Designing a minibinder against an XRE family transcriptional regulator

The binder covers a mostly helical surface of its target, an XRE family transcriptional regulator from Enterobacterales. This surface mixes hydrophobic side chains with polar and charged ones.

Target sequence: MEVFDFKKFWNGLTIKQREAFSQRTGYSQLYLSHQLRYAKRKPSLSKLNKLYDICIEFGADTTREQLINFFIR

Starting binder, 91 residues: MSERIKRMLSALRKYLKENADKVKEKHGMSADEVFNTIKEDVENEIEKVSSPQEKLEAARETIKLYLKSLKEGMGEGADELFKEVEEIVNE

Computed backbone of the complex, before any changes:
């Protein structure tokens, strides 16, 4: 896939995983669930790199480019 | 969706509406936007389980996840909403 479906990935996390993900990224639950899940905002490159690393840690099957492509309109 | 889950969501909406100015100030979102975000997650989580009791617990855990975030951003009233949600679950 050329585009990683972050929305599907996020919706598939358990409540405990969402809590840990929020803590690790520094993003609030609301920001993740509203702004990022629906690609309403594009994180900066440095924030995207951190987001990518944490997505991999939580079992995402993606590349950095595929994650970036989710946020590009 | 069960009547008890509807009561939880109604209590949440009332809380967000009463705190709409603080919600906008702290999160940049309207009370309706926050409510709809949480409601969608509640609906998603209750569909992952089948029994009425499991659905009730899933709704509670989802709301609790967001109450922690709201408490950090607003502080007041979230503990009272949390208690009301727990009371509804334990009826």

All structures and outcomes here are model predictions, and experiments might show something different. Every mutation is in the binder. Each design is made from the best one so far, called the template, and compared with it.

What is the expected effect of p.Ser69Met on binding? It is expected to diminish binding. Ser69, in the binder's third helix, only grazes target Ser28, Gln29 and Leu30. With methionine the binder has no reliable placement, perhaps because the longer side chain lacks room. The starting design remains the template.

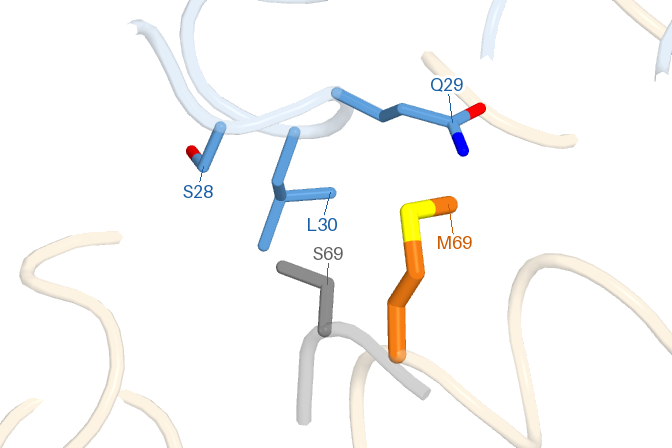
The p.Ser69Met mutation beside target Ser28, Gln29 and Leu30, with the old side chain gray, the new one orange and target residues blue. These views use one predicted model apiece and draw its polar contacts as dashes; some don't hold up in repeat predictions, and the text doesn't count them.

Is p.Val34Leu with p.Lys48Ile an upgrade over the template? No, it is a predicted downgrade. In the binder's second helix, Val34 rests on target Leu30, while Lys48 hydrogen-bonds to the backbone of target Asn11. Isoleucine removes a positive charge near target Arg18, but cannot make that bond. The complex becomes uncertain, and neither mutation can be singled out.

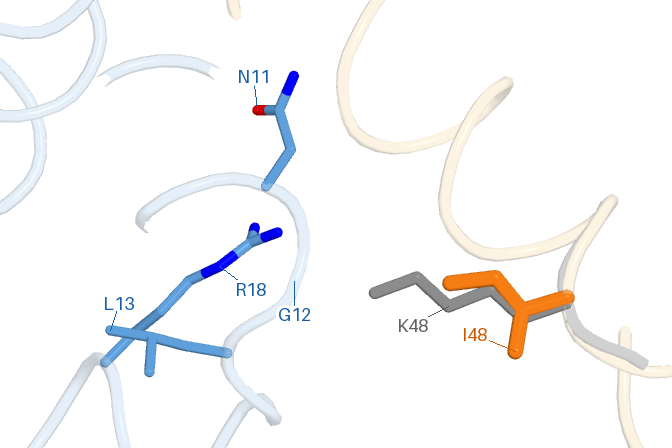
The p.Lys48Ile mutation, laid onto the earlier pose, with target Asn11 and Arg18.

Is p.Met29Glu with p.Asp41Glu neutral for binding? No, it is predicted to be detrimental. Binder Met29, in a loop, lies against target His34, and Asp41, in the second helix, forms salt bridges with target Arg18 and Arg37. No dependable pose emerges. Either a charge in place of methionine or the longer acid at 41 could be responsible.

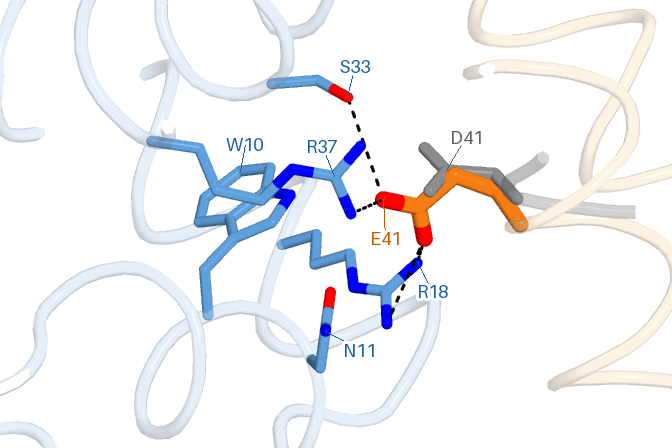
The p.Asp41Glu mutation with target Arg18, Ser33 and Arg37.

What should p.Asp41Pro with p.Leu65Gln do to binding? The pair is expected to enhance it. Proline gives up the salt bridges of Asp41 and only brushes target Ser33. In the binder's third helix, Leu65 packs against target Ile15, Glu19 and Gln29. Its replacement keeps the Ile15 packing, and its amide hydrogen-bonds to Glu19, Gln29 and the Ile15 backbone.

Elsewhere, binder Glu33 gains target Tyr38 and Lys40, and binder Asn36 meets target Arg37, while binder Val34, Thr37 and Glu40 lose contacts. The credit cannot be divided from this design alone. Both mutations enter the template.

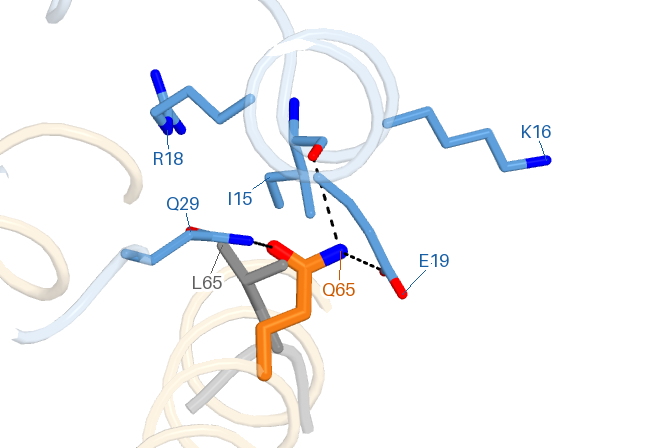
The p.Leu65Gln mutation with target Ile15, Glu19 and Gln29.

Does p.Tyr66Met improve on the template? Yes, it is a large predicted upgrade. Tyr66, in the binder's third helix, lies across target Gln29, Leu30 and Ser33, whereas methionine touches just Gln29. The binder shifts, giving up the new contacts of its Glu33 and Asn36. Its Glu40 now pairs with target Arg18, its Glu45 hydrogen-bonds to the backbone of target Ile15, and its His27 makes a backbone hydrogen bond with target Gln35. A slimmer, flexible side chain seems to allow a better overall seating. Met66 is carried forward.

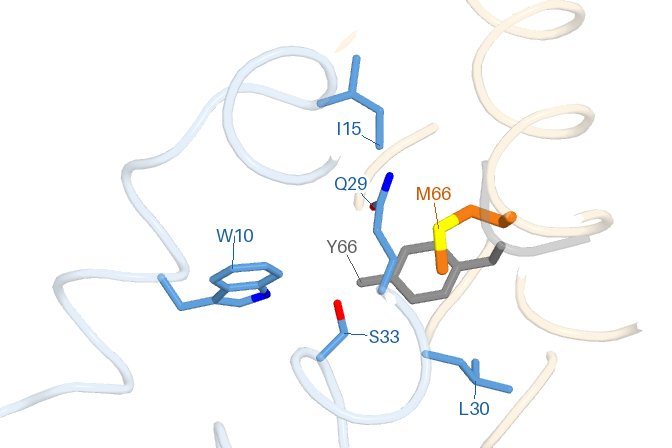
The p.Tyr66Met mutation with target Gln29, Leu30 and Ser33.

Is p.Pro41Asp a neutral change? No, the model finds it detrimental. Binder Pro41 now skims target Ile15 and Arg18. Aspartate gains a hydrogen bond to target Ser33 and a salt bridge with target Arg37, and binder Thr37 trades target Leu30 for His34. However, binder Glu40 leaves target Arg18 for Lys7, and binder His27 loses target Gln35. These losses apparently outweigh the local gains, so proline stays.

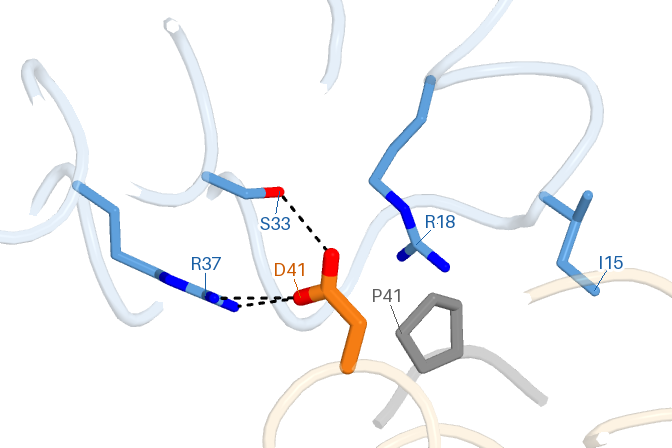
The p.Pro41Asp mutation with target Ile15, Arg18, Ser33 and Arg37.

How are p.His27Phe and p.Ser69Gln together expected to affect binding? They are expected to diminish it greatly. His27, in the binder's first helix, contacts target Leu30 and Gln35. Binder Ser69 now hydrogen-bonds to target Ser28 and the backbone of Gln29 and Leu30. The mutant finds no convincing position. Glutamine, like methionine earlier, may be too long for 69, though phenylalanine could also contribute.

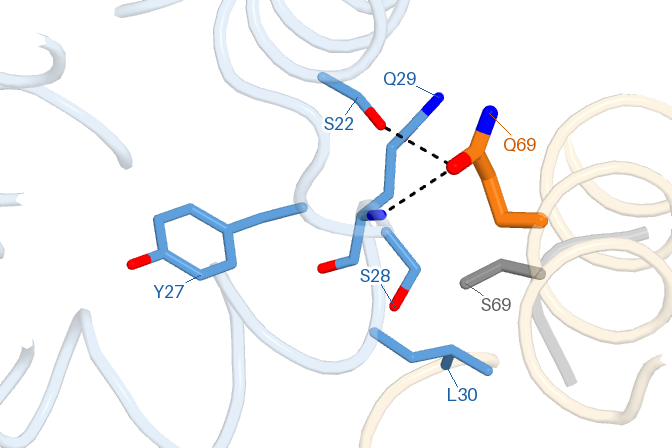
The p.Ser69Gln mutation with target Ser28, Gln29 and Leu30.

Is p.Met29Gln with p.Gln65Lys an upgrade? No, it is a steep predicted downgrade. Binder Met29 rests against target Leu30 and His34, and binder Gln65 hydrogen-bonds to target Gln29. The mutations make the loop more polar and put a charge at 65. The pose becomes unreliable, and the cause could lie at either site.

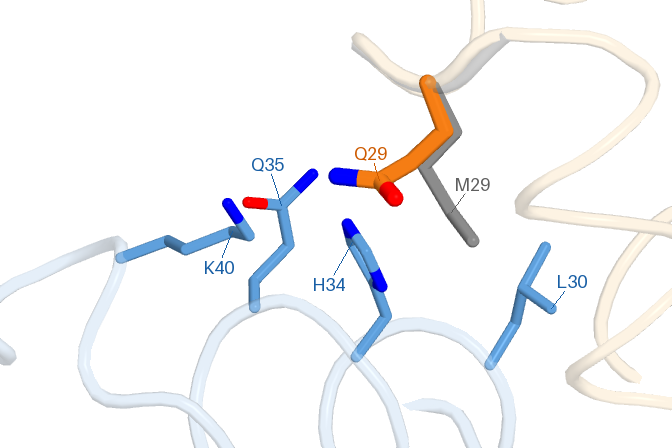
The p.Met29Gln mutation, laid onto the earlier pose, with target Leu30, His34 and Gln35.

Is p.Glu33Ser with p.Leu70Gln neutral for binding? No, it is predicted to be highly detrimental. Glu33, in the binder's second helix, leans on target His34, and Leu70, in the third, on target Leu30. Serine has less reach, and glutamine makes a hydrophobic contact polar. Either might explain why the binder cannot be placed with confidence.

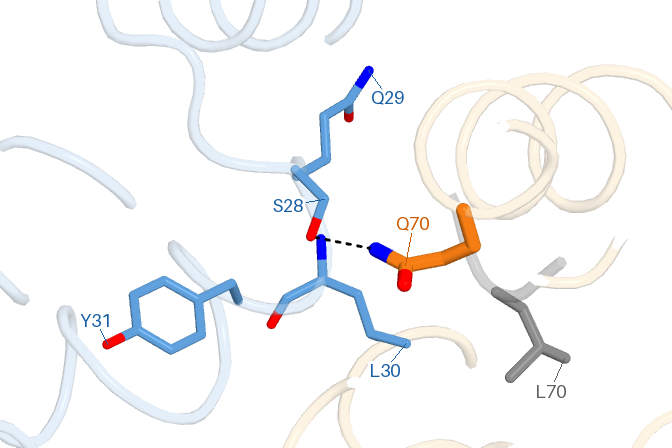
The p.Leu70Gln mutation with target Gln29, Leu30 and Tyr31.

What is the expected effect of p.Glu45Asn? It should diminish binding sharply, according to the model. Glu45, in the binder's second helix, packs against target Ile15 and hydrogen-bonds to its backbone. Asparagine is shorter and uncharged, and leaves no trustworthy pose. As the only mutation here, it suggests that glutamate's reach, charge or both matter.

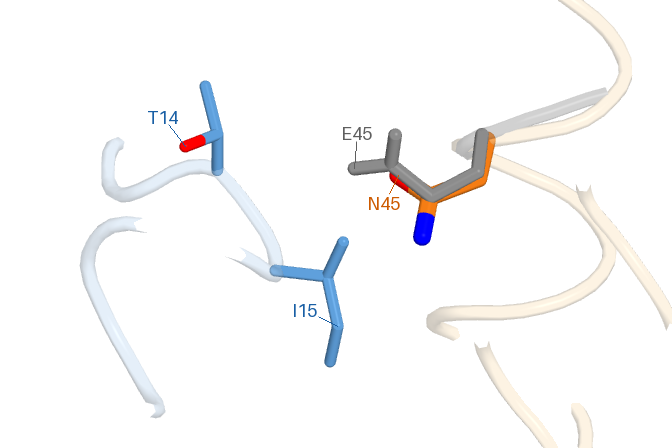
The p.Glu45Asn mutation, laid onto the earlier pose, with target Thr14 and Ile15.

Does p.Met29Gln with p.Glu33Tyr improve on the template? No, the prediction is a large downgrade. Both original binder residues touch target His34, and Met29 also touches target Leu30. With a polar amide and a bulky ring in their places, the docking is uncertain. Met29 has again been replaced in a losing design, but again alongside another mutation.

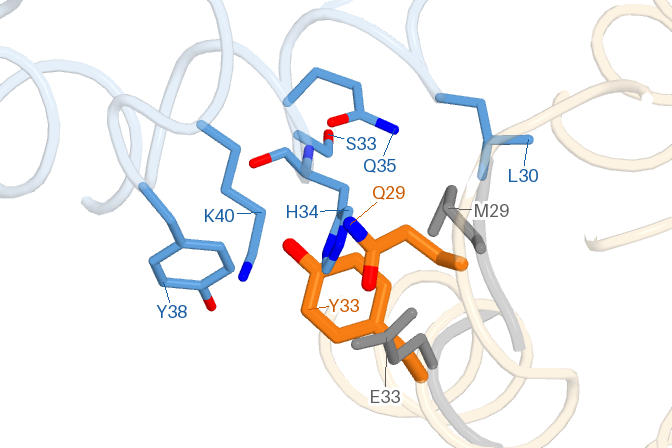
The p.Met29Gln and p.Glu33Tyr mutations, laid onto the earlier pose, with target Leu30, His34 and Tyr38.

Is p.Tyr15Phe with p.Gln65Leu a neutral change? No, it is predicted to be beneficial. Position 15, in the binder's first helix, has no lasting target contact with either ring. Leucine at 65 exchanges a hydrogen bond to target Gln29 for packing against target Glu19, and binder Lys68 gains a salt bridge with that glutamate. This may explain the gain, although an indirect effect of Phe15 is possible. Both mutations join the template, restoring the original Leu65.

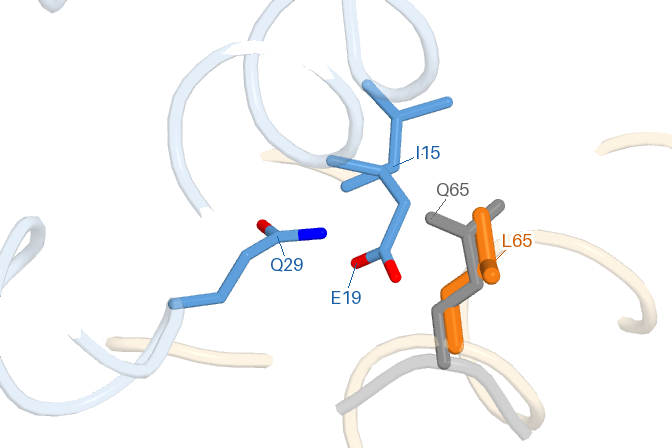
The p.Gln65Leu mutation with target Ile15, Glu19 and Gln29.

What is p.Pro41Asp expected to do in this template? It is expected to diminish binding greatly. Aspartate again engages target Ser33 and Arg37, where proline only skims target Ile15 and Arg18. Again the binder loses its links from Glu40 to target Arg18, His27 to target Gln35 and Thr37 to target Leu30. An attractive salt bridge seems to come at the cost of the wider fit.

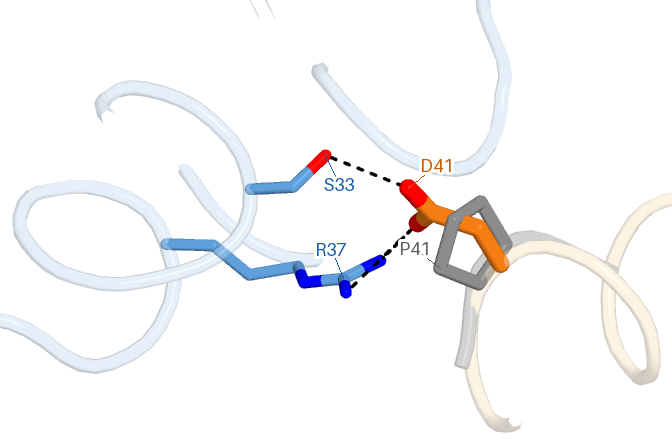
The p.Pro41Asp mutation, with the old binder laid onto the new pose, beside target Ser33 and Arg37.

Is p.Pro41Asp with p.Val85Leu an upgrade? No, it is a large predicted downgrade. Position 85, in the binder's fourth helix, makes no regular target contact before or after. Asp41 brings the same partners and the same losses, while binder Thr37 contacts target His34 and makes a backbone hydrogen bond with target Arg37. Since aspartate alone fares similarly, it is the likely cause.

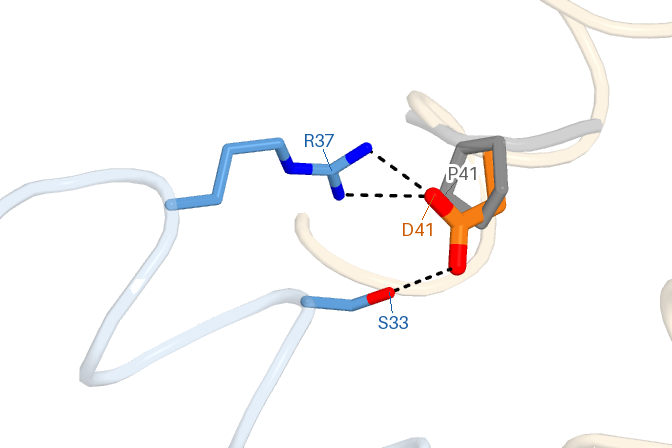
The p.Pro41Asp mutation, with the old binder laid onto the new pose, near target Ser33 and Arg37.

Is p.Pro41Asp with p.Glu86Asp neutral? No, it is modelled as strongly detrimental. Position 86, also in the binder's fourth helix, has no consistent target partner with either acid. The contacts rearrange as in the previous design, again pointing to Asp41.

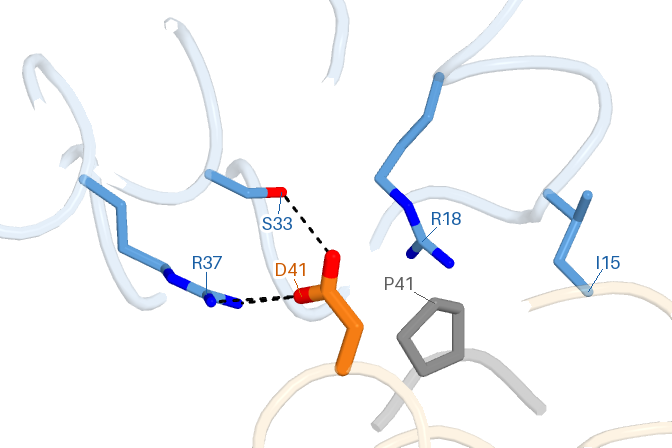
The p.Pro41Asp mutation with target Ile15, Arg18, Ser33 and Arg37.

What effect should p.Val34Met with p.Leu65Tyr have on binding? A large decrease is expected. Binder Val34 now hardly meets target Leu30, while binder Leu65 sits against target Glu19. Both replacements are larger, and no credible pose results. Crowding is plausible, but cannot be pinned on either position.

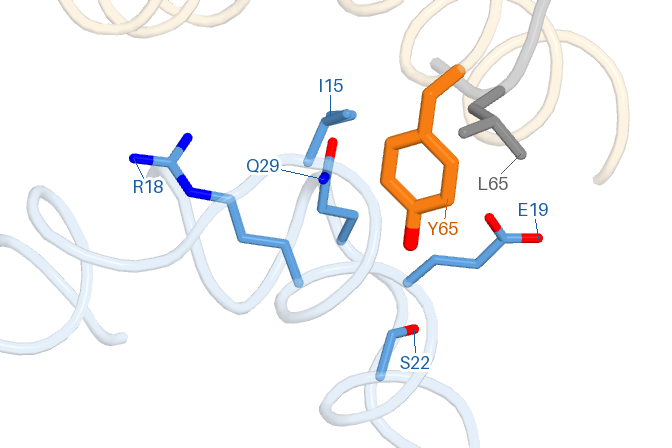
The p.Leu65Tyr mutation with target Ile15, Glu19 and Gln29.

Does p.Gly28Lys with p.Glu45Asp improve on the template? No, it is predicted to be a major downgrade. In the binder's loop, Gly28 grazes target Gln35, and lysine instead grazes target Arg41. Asp45 still packs against target Ile15 and gains a salt bridge with target Arg18, but loses the bond to the Ile15 backbone.

The binder shifts: its His27 leaves target Leu30 and Gln35, and its Glu33 moves from target His34 to Tyr38 and Lys40. This resembles the seating before Met66. Aspartate may be too short for the backbone bond, though lysine could also drive the shift.

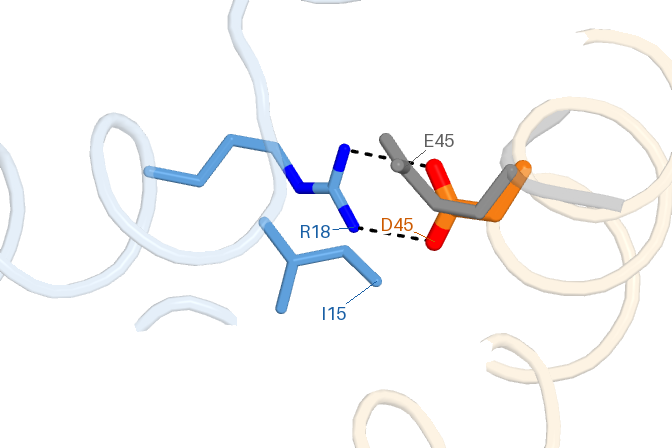
The p.Glu45Asp mutation, with the old binder laid onto the new pose, beside target Ile15 and Arg18.

Is p.Glu45Asn neutral in the current template? No, it is predicted to be very detrimental here too. Binder Glu45 holds target Ile15 through packing and a backbone hydrogen bond, and asparagine again leaves the binder's position unresolved. Both shorter replacements are consistent with a need for glutamate's reach.

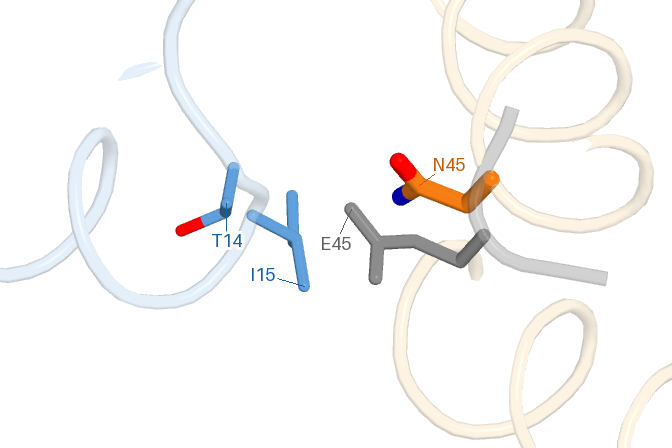
The p.Glu45Asn mutation with target Thr14 and Ile15.

The best design overall carries p.Tyr15Phe, p.Asp41Pro and p.Tyr66Met. It is predicted to bind far better than the start, with a confidently modelled interface.

Final binder: MSERIKRMLSALRKFLKENADKVKEKHGMSADEVFNTIKEPVENEIEKVSSPQEKLEAARETIKLMLKSLKEGMGEGADELFKEVEEIVNE

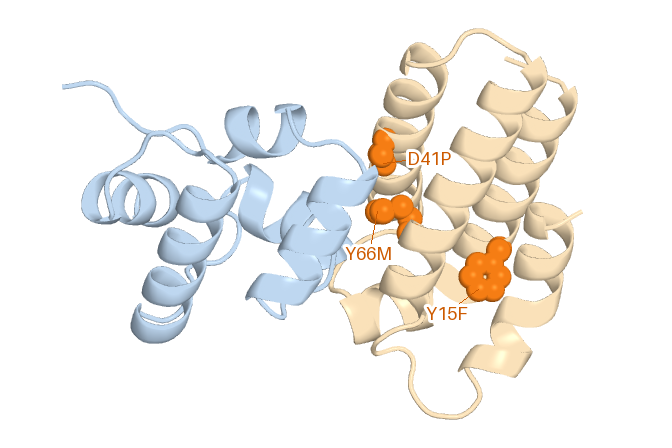
The final complex, with the target pale blue, the binder pale orange and side chains that differ from the start as orange spheres.

The predictions favor a binder that covers target Ile15, Leu30 and His34 and meets the nearby charges with opposite ones. Binder Glu45 and Thr62 cover Ile15, with Glu45 also bonding to its backbone. Binder His27, Thr37 and Leu70 surround Leu30, and binder Met29 and Glu33 rest on His34. Binder Glu40 pairs with target Arg18 and Arg37, while binder Leu65 and Lys68 meet target Glu19.

The clearest predicted preferences are for glutamate at binder position 45, flexible methionine over tyrosine at 66, and proline over aspartate at 41. A small serine suits 69, where it bonds to the backbone of target Gln29 and Leu30. Leucine and glutamine both appear in improved designs at 65, and the role of binder Phe15 remains unclear.

The predictions argue against shortening binder residue 45, lengthening 69, or adding a salt bridge at 41 that displaces other contacts. On weaker evidence from paired mutations, they also discourage polar replacements at 29 and 70, larger residues at 34, and lysine or tyrosine at 65.